Researcher: The target is a nucleic acid-binding protein from Spirosomataceae: MILIDTSILIEYFRKQHKNKTLLFKLFSENESLAISVITKYELLIGSNQQQDLFWEFLLQQLTVISLDEAIIDETISIKKELKVKNNEIGLANMIIAAKARFNDFELATLNINHFNKVNRLRIVRI

The starting binder is a nanobody, numbered sequentially: DVQLQESGGGLVQAGGSLRLSCAASGSIDDFDMMGWWRQAPGKEREFVARIVNGRIIILADSVKGRFTISIDSAENTLALQMNRLKPEDTAVYYCFAMGDGLYWGQGTQVTVSS

Co-folded model of the target and the binder:
């Protein structure tokens, strides 16, 4: 299972040539792609009425994975690990990293610099 | 605007076959990706098959060896040949296309009786 973050989806939205995006490549190589419910929140909180239709349609192509107590516990572990190293990443990114690490998913992202700070996280790179 | 229209659904006995078609209002060769999803009542949508750049075929494990996806450029349609149908294949089947945007059809019902 490949978990993708908001950066992958925003790239697809913004690029003119959709077949040059990481999302397109991932769809061509995998039967399904997953996102966290936090990613759904991030996409929709900032969108206007026309963009809402685009995101709702795209989200129907994805598996949306819920957030539970086990993932919150893993997020707390990541937060403490990063604090020891004086590293910071945002809460949404920590939750996404926790979901990937806890379930042993690969994470696809354009934000390599943020996620490289998290130990035991398998990152897909184009 | 792109419009997609599915056809070919119906009632079939287990072990039977159906061929779904998806007609597009624009040239089907202009889409970067096309495919099929299905949704059973009360369940989330499930990926079935996709064809990328007209050549790369990806099938869900649950349909591999039973379903075939193809493009008929002469008829400007996407096809899904479904063989050895099982009751668990019962769903509404949706054609989708990806190009300058994402597009879905209205769906066609497939019902497989045991």
């Amino acid at each position: 299972m490949i978990l993708i973050d908001t950066s992958i989806l925003i790239e697809y939205f913004r690029k003119q040539h959709k077949n040059k995006t990481l999302l397109f490549k991932l769809f061509s190589e995998n039967e399904s792609l997953a996102i966290s419910v936090i990613t759904k929140y991030e996409l929709l909180i900032g969108s206007n009425q026309q963009q809402d239709l685009f995101w709702e349609f795209l989200l129907q192509q994805l598996t949306v994975i819920s957030l539970d107590e086990a993932i919150i516990d893993e997020t707390i572990s990541i937060k403490k690990e990063l604090k020891v190293k004086n590293n910071e990443i945002g809460l949404a990114n920590m939750i996404i990293a926790a979901k990937a690490r806890f379930n042993d998913f690969e994470l696809a992202t354009l934000n390599i610099n943020h996620f490289n700070k998290v130990n035991r996280l398998r990152i897909v790179r184009i | 605007d792109v419009q997609l229209q599915e056809s070919g659904g119906g009632l079939v006995q287990a072990g039977g076959s159906l061929r779904l078609s998806c007609a597009a209002s624009g040239s089907i060769d202009d889409f970067d990706m096309m495919g099929w999803w299905r949704q059973a009542p009360g369940k989330e949508r499930e990926f079935v098959a996709r064809i990328v750049n007209g050549r790369i075929i990806i099938l869900a494990d649950s349909v591999k060896g039973r379903f075939t996806i193809s493009i008929d450029s002469a008829e400007n349609t996407l096809a899904l040949q479904m063989n050895r149908l099982k009751p668990e294949d019962t769903a509404v089947y949706y054609c989708f296309a990806m190009g300058d945007g994402l597009y879905w059809g209205q769906g066609t019902q497939v019902t497989v009786s045991s």

Modeller: Every structure and effect on binding here is a model's prediction, presumably a reasonable guess, but never a measurement.

Researcher: The first mutant pairs Ile58Phe in the binder's CDR2 with Asp100Glu in CDR3. What do the original residues touch?

Modeller: That is unknown, since the starting design has no reliable pose. The pair is computed to be favorable and becomes the running best. Phe58 lies against target Ser28, Glu29, Asn30 and Glu31, while Glu100 grazes target Gln16, His17 and Lys18. The broad ring may help seat CDR2, but neither mutation can be credited alone.

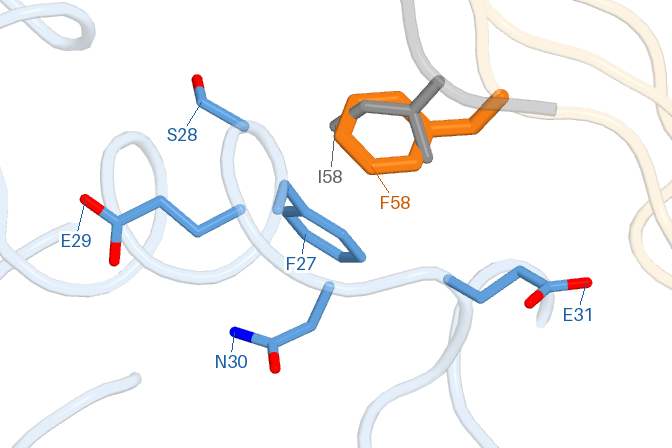
Ile58Phe beside target residues Phe27 to Glu31, with the old side chain gray, the new one orange and the target blue. Only one of the repeated predictions is pictured each time, with dashes for its possible hydrogen bonds; the text counts only contacts that most of the models share.

Researcher: What about Leu102Asn in CDR3? The leucine packs against target Phe54 and Phe57.

Modeller: This too is computed to be favorable, and it joins the running best. Asn102 keeps only the Phe57 contact. Binder Trp37 gains a hydrogen bond to target Gln61, and binder Val52 and Asn53 replace Met33 against target Phe24. Shedding bulk may let the nanobody settle differently.

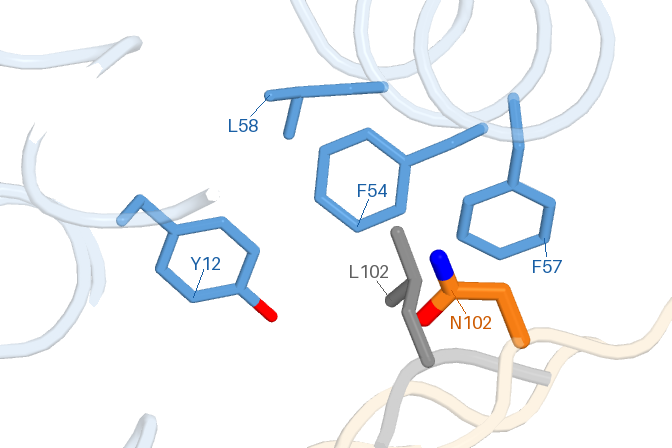
Leu102Asn with target Tyr12, Phe54, Phe57 and Leu58.

Researcher: Suppose we combine Leu59His, Gly99Tyr and Tyr103Thr. Binder Leu59 brushes target Glu31, Gly99 brushes target Tyr12 and Lys18, and Tyr103 brushes target Phe57.

Modeller: The combination is computed to be strongly unfavorable, with no dependable pose. A tyrosine may not fit where glycine sat, though any of the three could contribute.

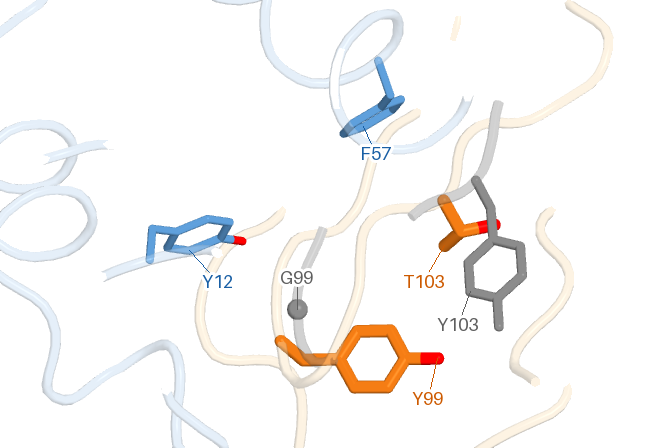
Gly99Tyr and Tyr103Thr near target Tyr12 and Phe57.

Researcher: Binder Ile56, in CDR2, rests on target Ser28. How does Ile56Thr fare?

Modeller: It comes out unfavorable in the computation and is dropped. Thr56 only skims Ser28. Despite new hydrogen bonds to target His17 and Asn19, binder Trp37 loses target Gln61 and Val52 loses target Phe24. With these neighbors, the shorter side chain seems to shift the fit.

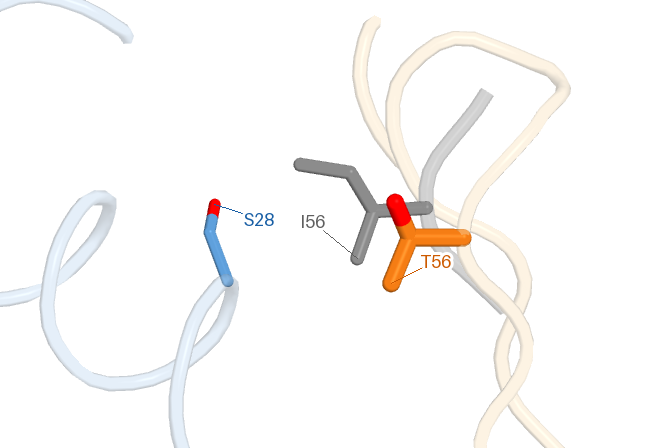
Ile56Thr beside target Ser28.

Researcher: And Gly99Ser alone, where the glycine lightly touches target Tyr12 and Lys18?

Modeller: Even that small addition is computed to be highly unfavorable, and the pose becomes uncertain. CDR3 may need a backbone shape that glycine adopts easily, or lack room for a side chain here.

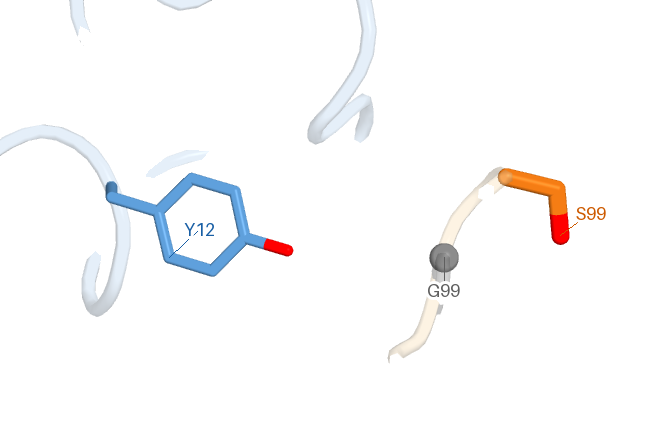
Gly99Ser near target Tyr12.

Researcher: Binder Arg50 hydrogen-bonds to the backbone of target Phe27, Asn30 and Glu31, and packs against Glu31. What does Arg50Asn do?

Modeller: The computed effect is strongly unfavorable, leaving no trustworthy pose. Arginine's long arm ends in several hydrogen-bond donors, well suited to the carbonyls where a helix runs into a loop. Asparagine probably cannot reach them.

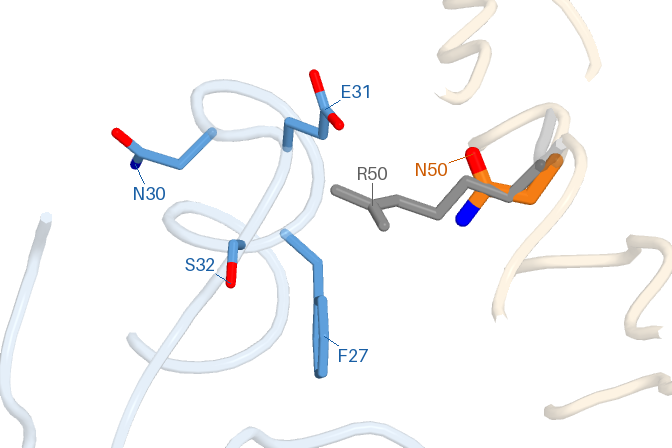
Arg50Asn laid onto the earlier design's pose, with target Phe27, Asn30, Glu31 and Ser32.

Researcher: Binder Asn102 packs against target Phe57. What if Asn102Gly removes its side chain?

Modeller: That is computed to be neutral, so asparagine stays. Gly102 hardly touches Phe57, but binder Met98 now meets target Leu58, and the Gly99 backbone hydrogen-bonds to target Tyr12. The asparagine's amide appears dispensable.

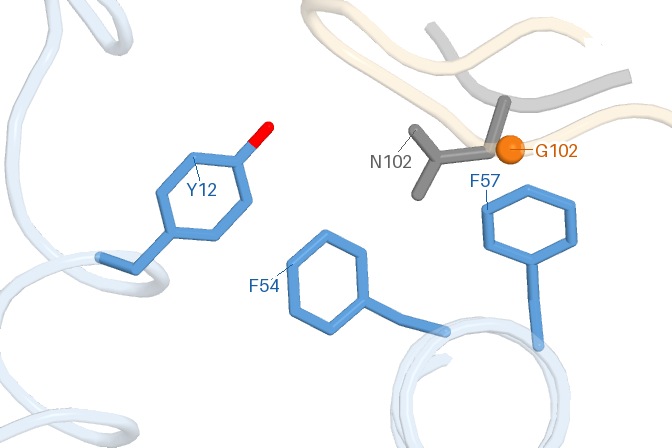
Asn102Gly with target Tyr12, Phe54 and Phe57.

Researcher: How about Ala97Pro? The binder's alanine makes only glancing contact with target Phe57.

Modeller: Proline is computed to be very unfavorable, and no pose is convincing. So slight a contact hardly explains this. More likely, proline's rigid ring and missing backbone NH disturb the base of CDR3.

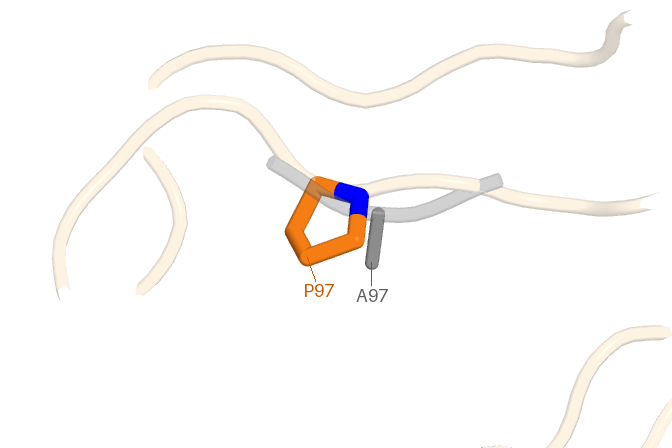
Ala97Pro, with no target residue close enough to be drawn.

Researcher: Take Arg50Lys, Phe96Asp and Asn102Asp together. Arg50 holds the target backbone at Phe27, Asn30 and Glu31, Phe96 packs against target Phe57 and Gln61, and Asn102 against Phe57.

Modeller: Together they are computed to be strongly unfavorable, with no settled pose. Lysine keeps the charge but lacks arginine's spread of donors, and two carboxylates would suit an aromatic surface poorly. Their shares can't be separated.

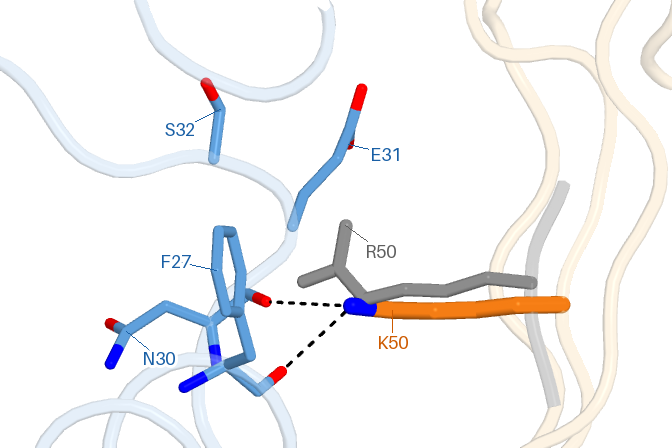
Arg50Lys with target Phe27, Asn30, Glu31 and Ser32.

Researcher: What of Ile56His, Glu100Thr and Asn102Leu? The existing residues meet target Ser28, the edge of target Gln16 to Lys18, and target Phe57, respectively.

Modeller: This mutant is computed to be markedly unfavorable and can't be placed reliably. Leu102 allowed a pose earlier, so His56 or Thr100 probably contributes.

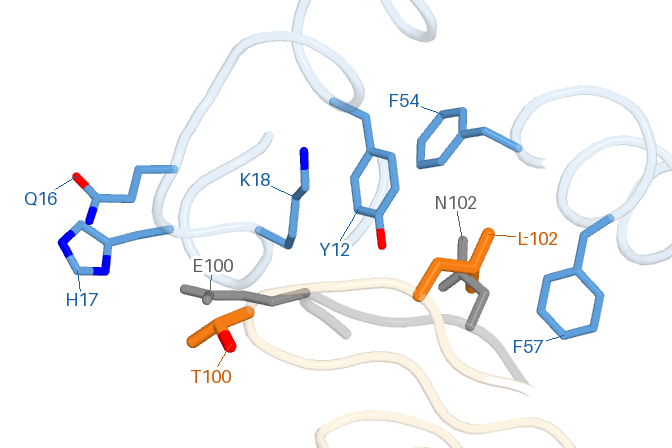
Asn102Leu and Glu100Thr near target Tyr12, Gln16, His17, Lys18, Phe54 and Phe57.

Researcher: Consider Phe96Tyr with Gly99Asp. Phe96 lies against target Phe57 and Gln61, and Gly99 skims target Tyr12 and Lys18.

Modeller: The computation makes this pair very unfavorable, without a credible pose. Losing the glycine could suffice, as it did with serine, so we learn little about Tyr96.

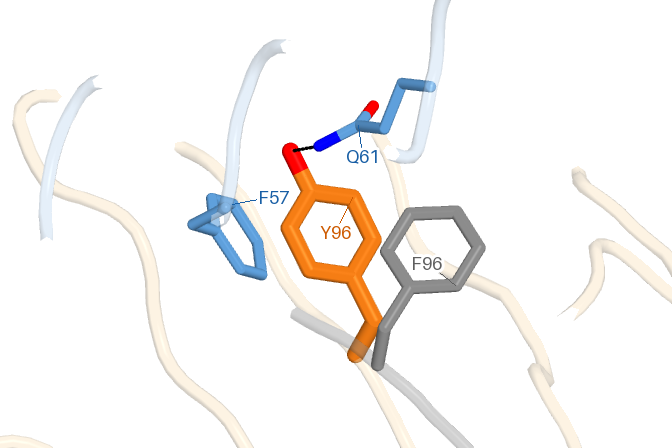
Phe96Tyr beside target Phe57 and Gln61.

Researcher: Binder Val52 packs against target Phe24 and Ser28. What happens with Val52Ser?

Modeller: It is computed to be strongly unfavorable, and the pose is no longer dependable. Valine's methyl groups probably cover a hydrophobic patch on the target helix that a small, polar serine cannot.

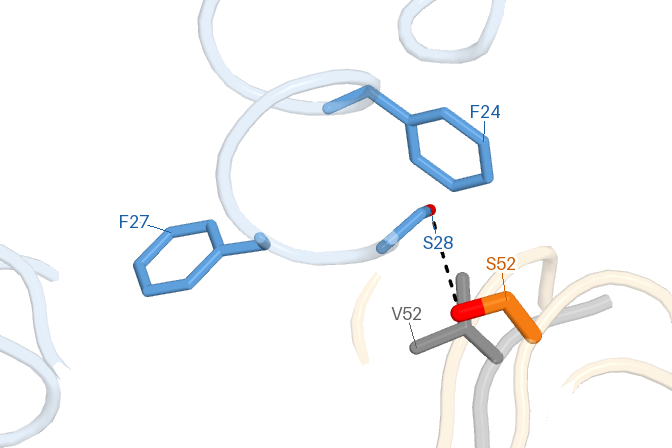
Val52Ser with target Phe24, Phe27 and Ser28.

Researcher: And Phe96Arg plus Asn102Val? Both existing residues contact target Phe57, and Phe96 also meets target Gln61.

Modeller: Their computed effect is highly unfavorable, with no reliable placement. Trading a ring for a flexible, charged chain may spoil the packing, though branched Val102 could also be responsible.

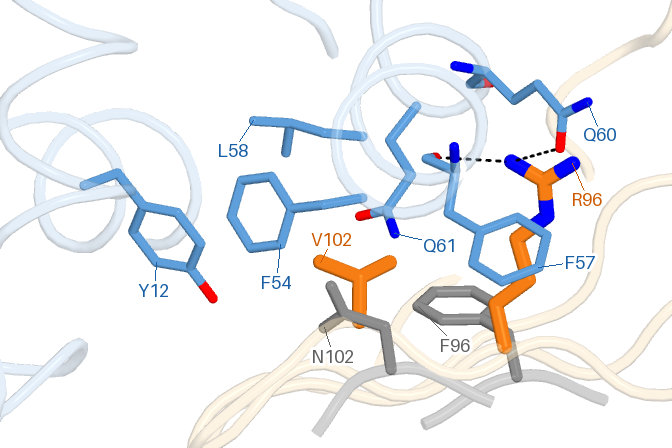
Asn102Val and Phe96Arg near target Tyr12, Phe54, Phe57, Leu58, Gln60 and Gln61.

Researcher: Another mutant has Arg55Glu, Glu100Asp and Asn102Gly. Arg55 has no lasting target contact, Glu100 grazes target Gln16 to Lys18, and Asn102 rests on target Phe57.

Modeller: It is computed to be about neutral, leaving the running best unchanged. Glu55 also stays clear of the target, Asp100 brushes Gln16 and Lys18, and Gly102 brushes Phe57. The charge reversal is probably tolerated because it lies outside the interface.

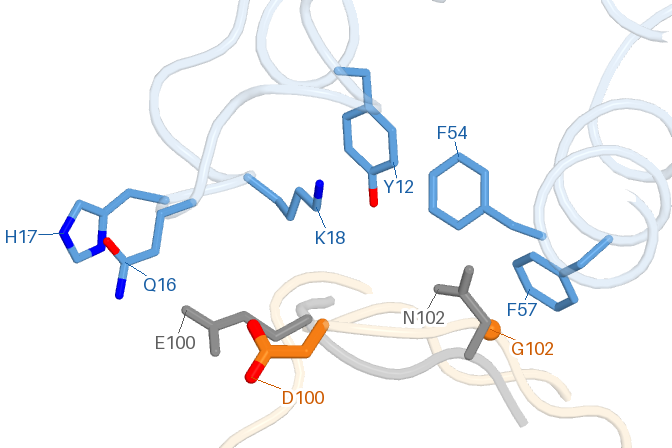
Glu100Asp and Asn102Gly near target Tyr12, Gln16, His17, Lys18, Phe54 and Phe57.

Researcher: What about Ile56Val with Ala97Gly? Ile56 packs against target Ser28, and Ala97 just reaches target Phe57.

Modeller: The pair is computed to be strongly unfavorable. Val56 and Gly97 touch those residues only faintly, and binder Trp37 and Trp104 lose their hydrogen bonds to target Gln61 and Gln60. New bonds to target Tyr12 and Asn19 apparently don't compensate. Either mutation might cause the shift.

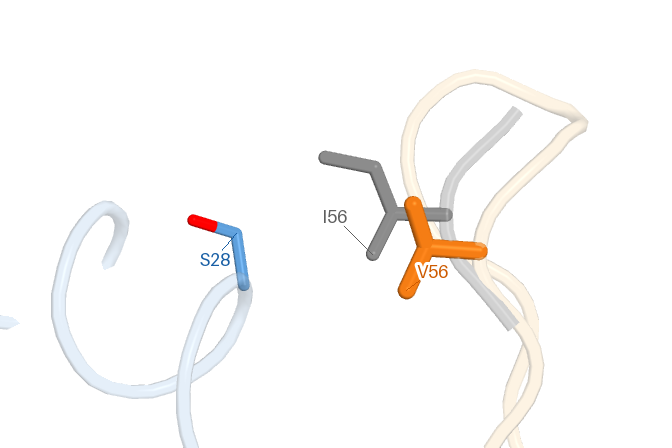
Ile56Val beside target Ser28.

Researcher: Suppose Asn102Leu comes with Tyr103Asp. Asn102 packs against target Phe57, which Tyr103 only grazes.

Modeller: That is computed to be very unfavorable, with no clear pose. Without Asp103 this is the first mutant, which had one, so the aspartate is implicated. Its charge may be unwelcome beside the target's ring.

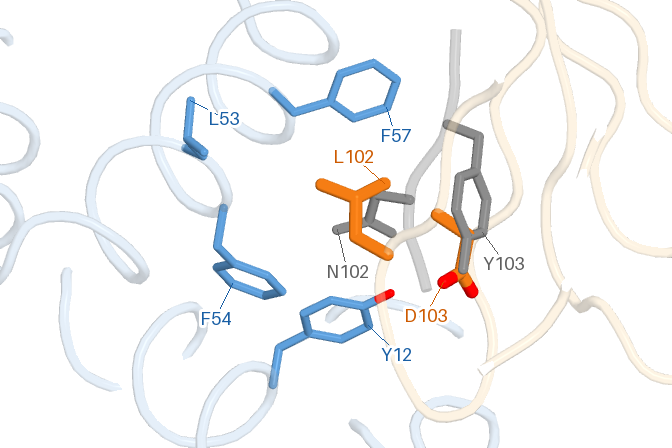
Asn102Leu and Tyr103Asp near target Tyr12, Leu53, Phe54 and Phe57.

Researcher: Asn102Gln lengthens that same side chain against target Phe57 by one carbon. What follows?

Modeller: A large unfavorable change is computed. Gln102 packs against target Tyr12 and Phe54 and hydrogen-bonds to Tyr12 and the Phe54 backbone. But binder Trp37 loses its packing on target Gln60 and its bond to Gln61. As with leucine, extra bulk may buy local contacts at the expense of the wider fit.

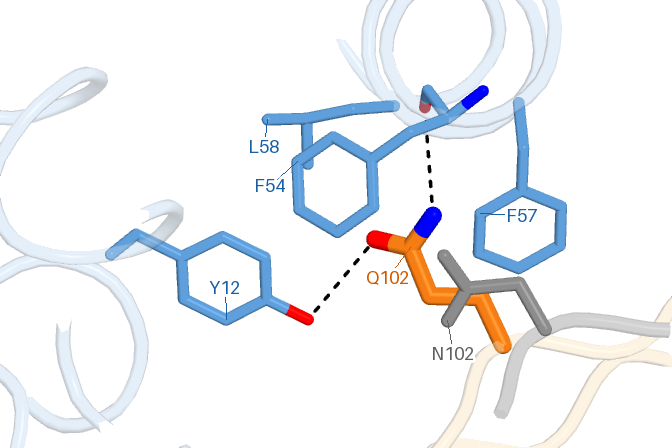
Asn102Gln with target Tyr12, Phe54, Phe57 and Leu58.

Researcher: How do Arg50Asn, Leu59Phe and Glu100Leu do together? Arg50 bonds to the target backbone at Phe27, Asn30 and Glu31, Leu59 brushes target Glu31, and Glu100 brushes target Gln16 to Lys18.

Modeller: They are computed to be strongly unfavorable and give no trustworthy pose. Arg50Asn did that alone, and the hydrophobic additions don't rescue it.

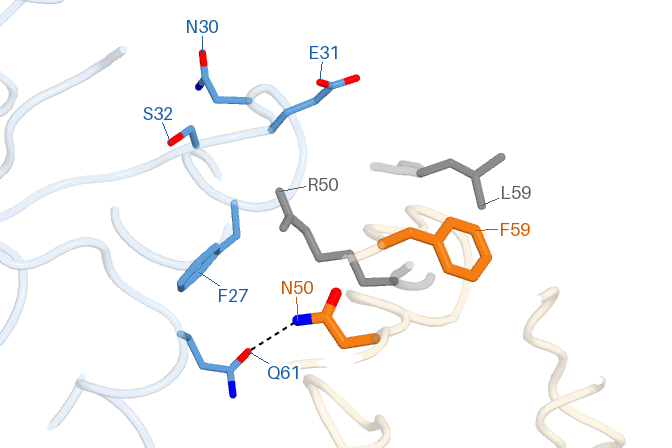
Arg50Asn and Leu59Phe near target Phe27, Asn30, Glu31, Ser32 and Gln61.

Researcher: And Ile56Thr, Phe58Val and Tyr103Val? Ile56 sits on target Ser28, Phe58 covers target Ser28 to Glu31, and Tyr103 grazes target Phe57.

Modeller: This set is computed to be strongly favorable and becomes the running best. Thr56 packs against Ser28, Val58 against Ser28 and Glu31, and Val103 still grazes Phe57. Binder Met33 regains target Phe24, Phe47 meets target Glu31, and Arg45 hydrogen-bonds to the backbone of target Leu59. Removing two large rings may let the framework sit closer. No single mutation earns the credit, and since Ile56Thr was unfavorable alone, its effect may depend on its companions.

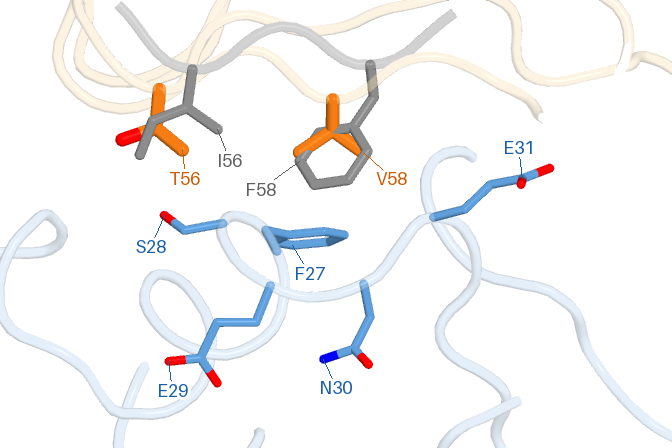
Phe58Val and Ile56Thr beside target residues Phe27 to Glu31.

Researcher: Which design is best overall?

Modeller: That one, with a confidently modelled interface and a large predicted gain over the start. It carries Ile56Thr, Ile58Val, Asp100Glu, Leu102Asn and Tyr103Val: DVQLQESGGGLVQAGGSLRLSCAASGSIDDFDMMGWWRQAPGKEREFVARIVNGRTIVLADSVKGRFTISIDSAENTLALQMNRLKPEDTAVYYCFAMGEGNVWGQGTQVTVSS

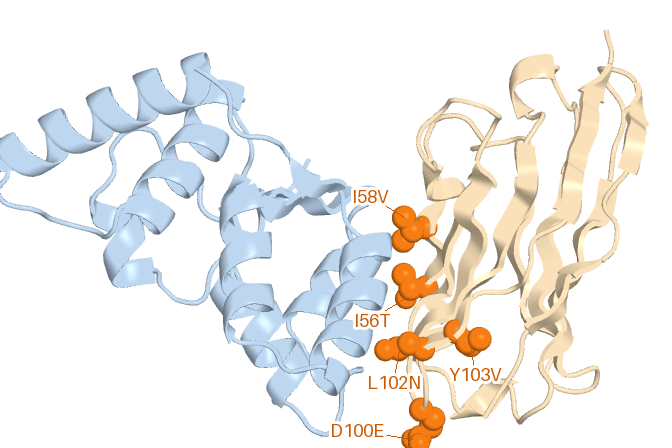
The final complex, target pale blue and binder pale orange, with side chains that differ from the start as orange spheres.

Researcher: So what does this target want from a binder?

Modeller: The predictions favor hydrophobic cover for two helical patches. Binder Met33 and Val52 cover the one at target Phe24 and Phe27. Phe96, Trp104 and Trp37 cover the one at target Phe57 and Gln61, and Met98 bridges both. Two arginines hold the target backbone beside those helices: Arg50 at Phe27, Asn30 and Glu31, and Arg45 at Leu59, Gln60 and Leu62. Many of these positions were never varied, so their roles are inferred from contacts.

In the binder, the predictions also favor glycine at 99, asparagine or glycine at 102, and compact residues at 56, 58 and 103 as a set. They argue against replacing Arg50, serine at 52, proline at 97, bulk at 102, aspartate at 103 and, less certainly, charge at 96.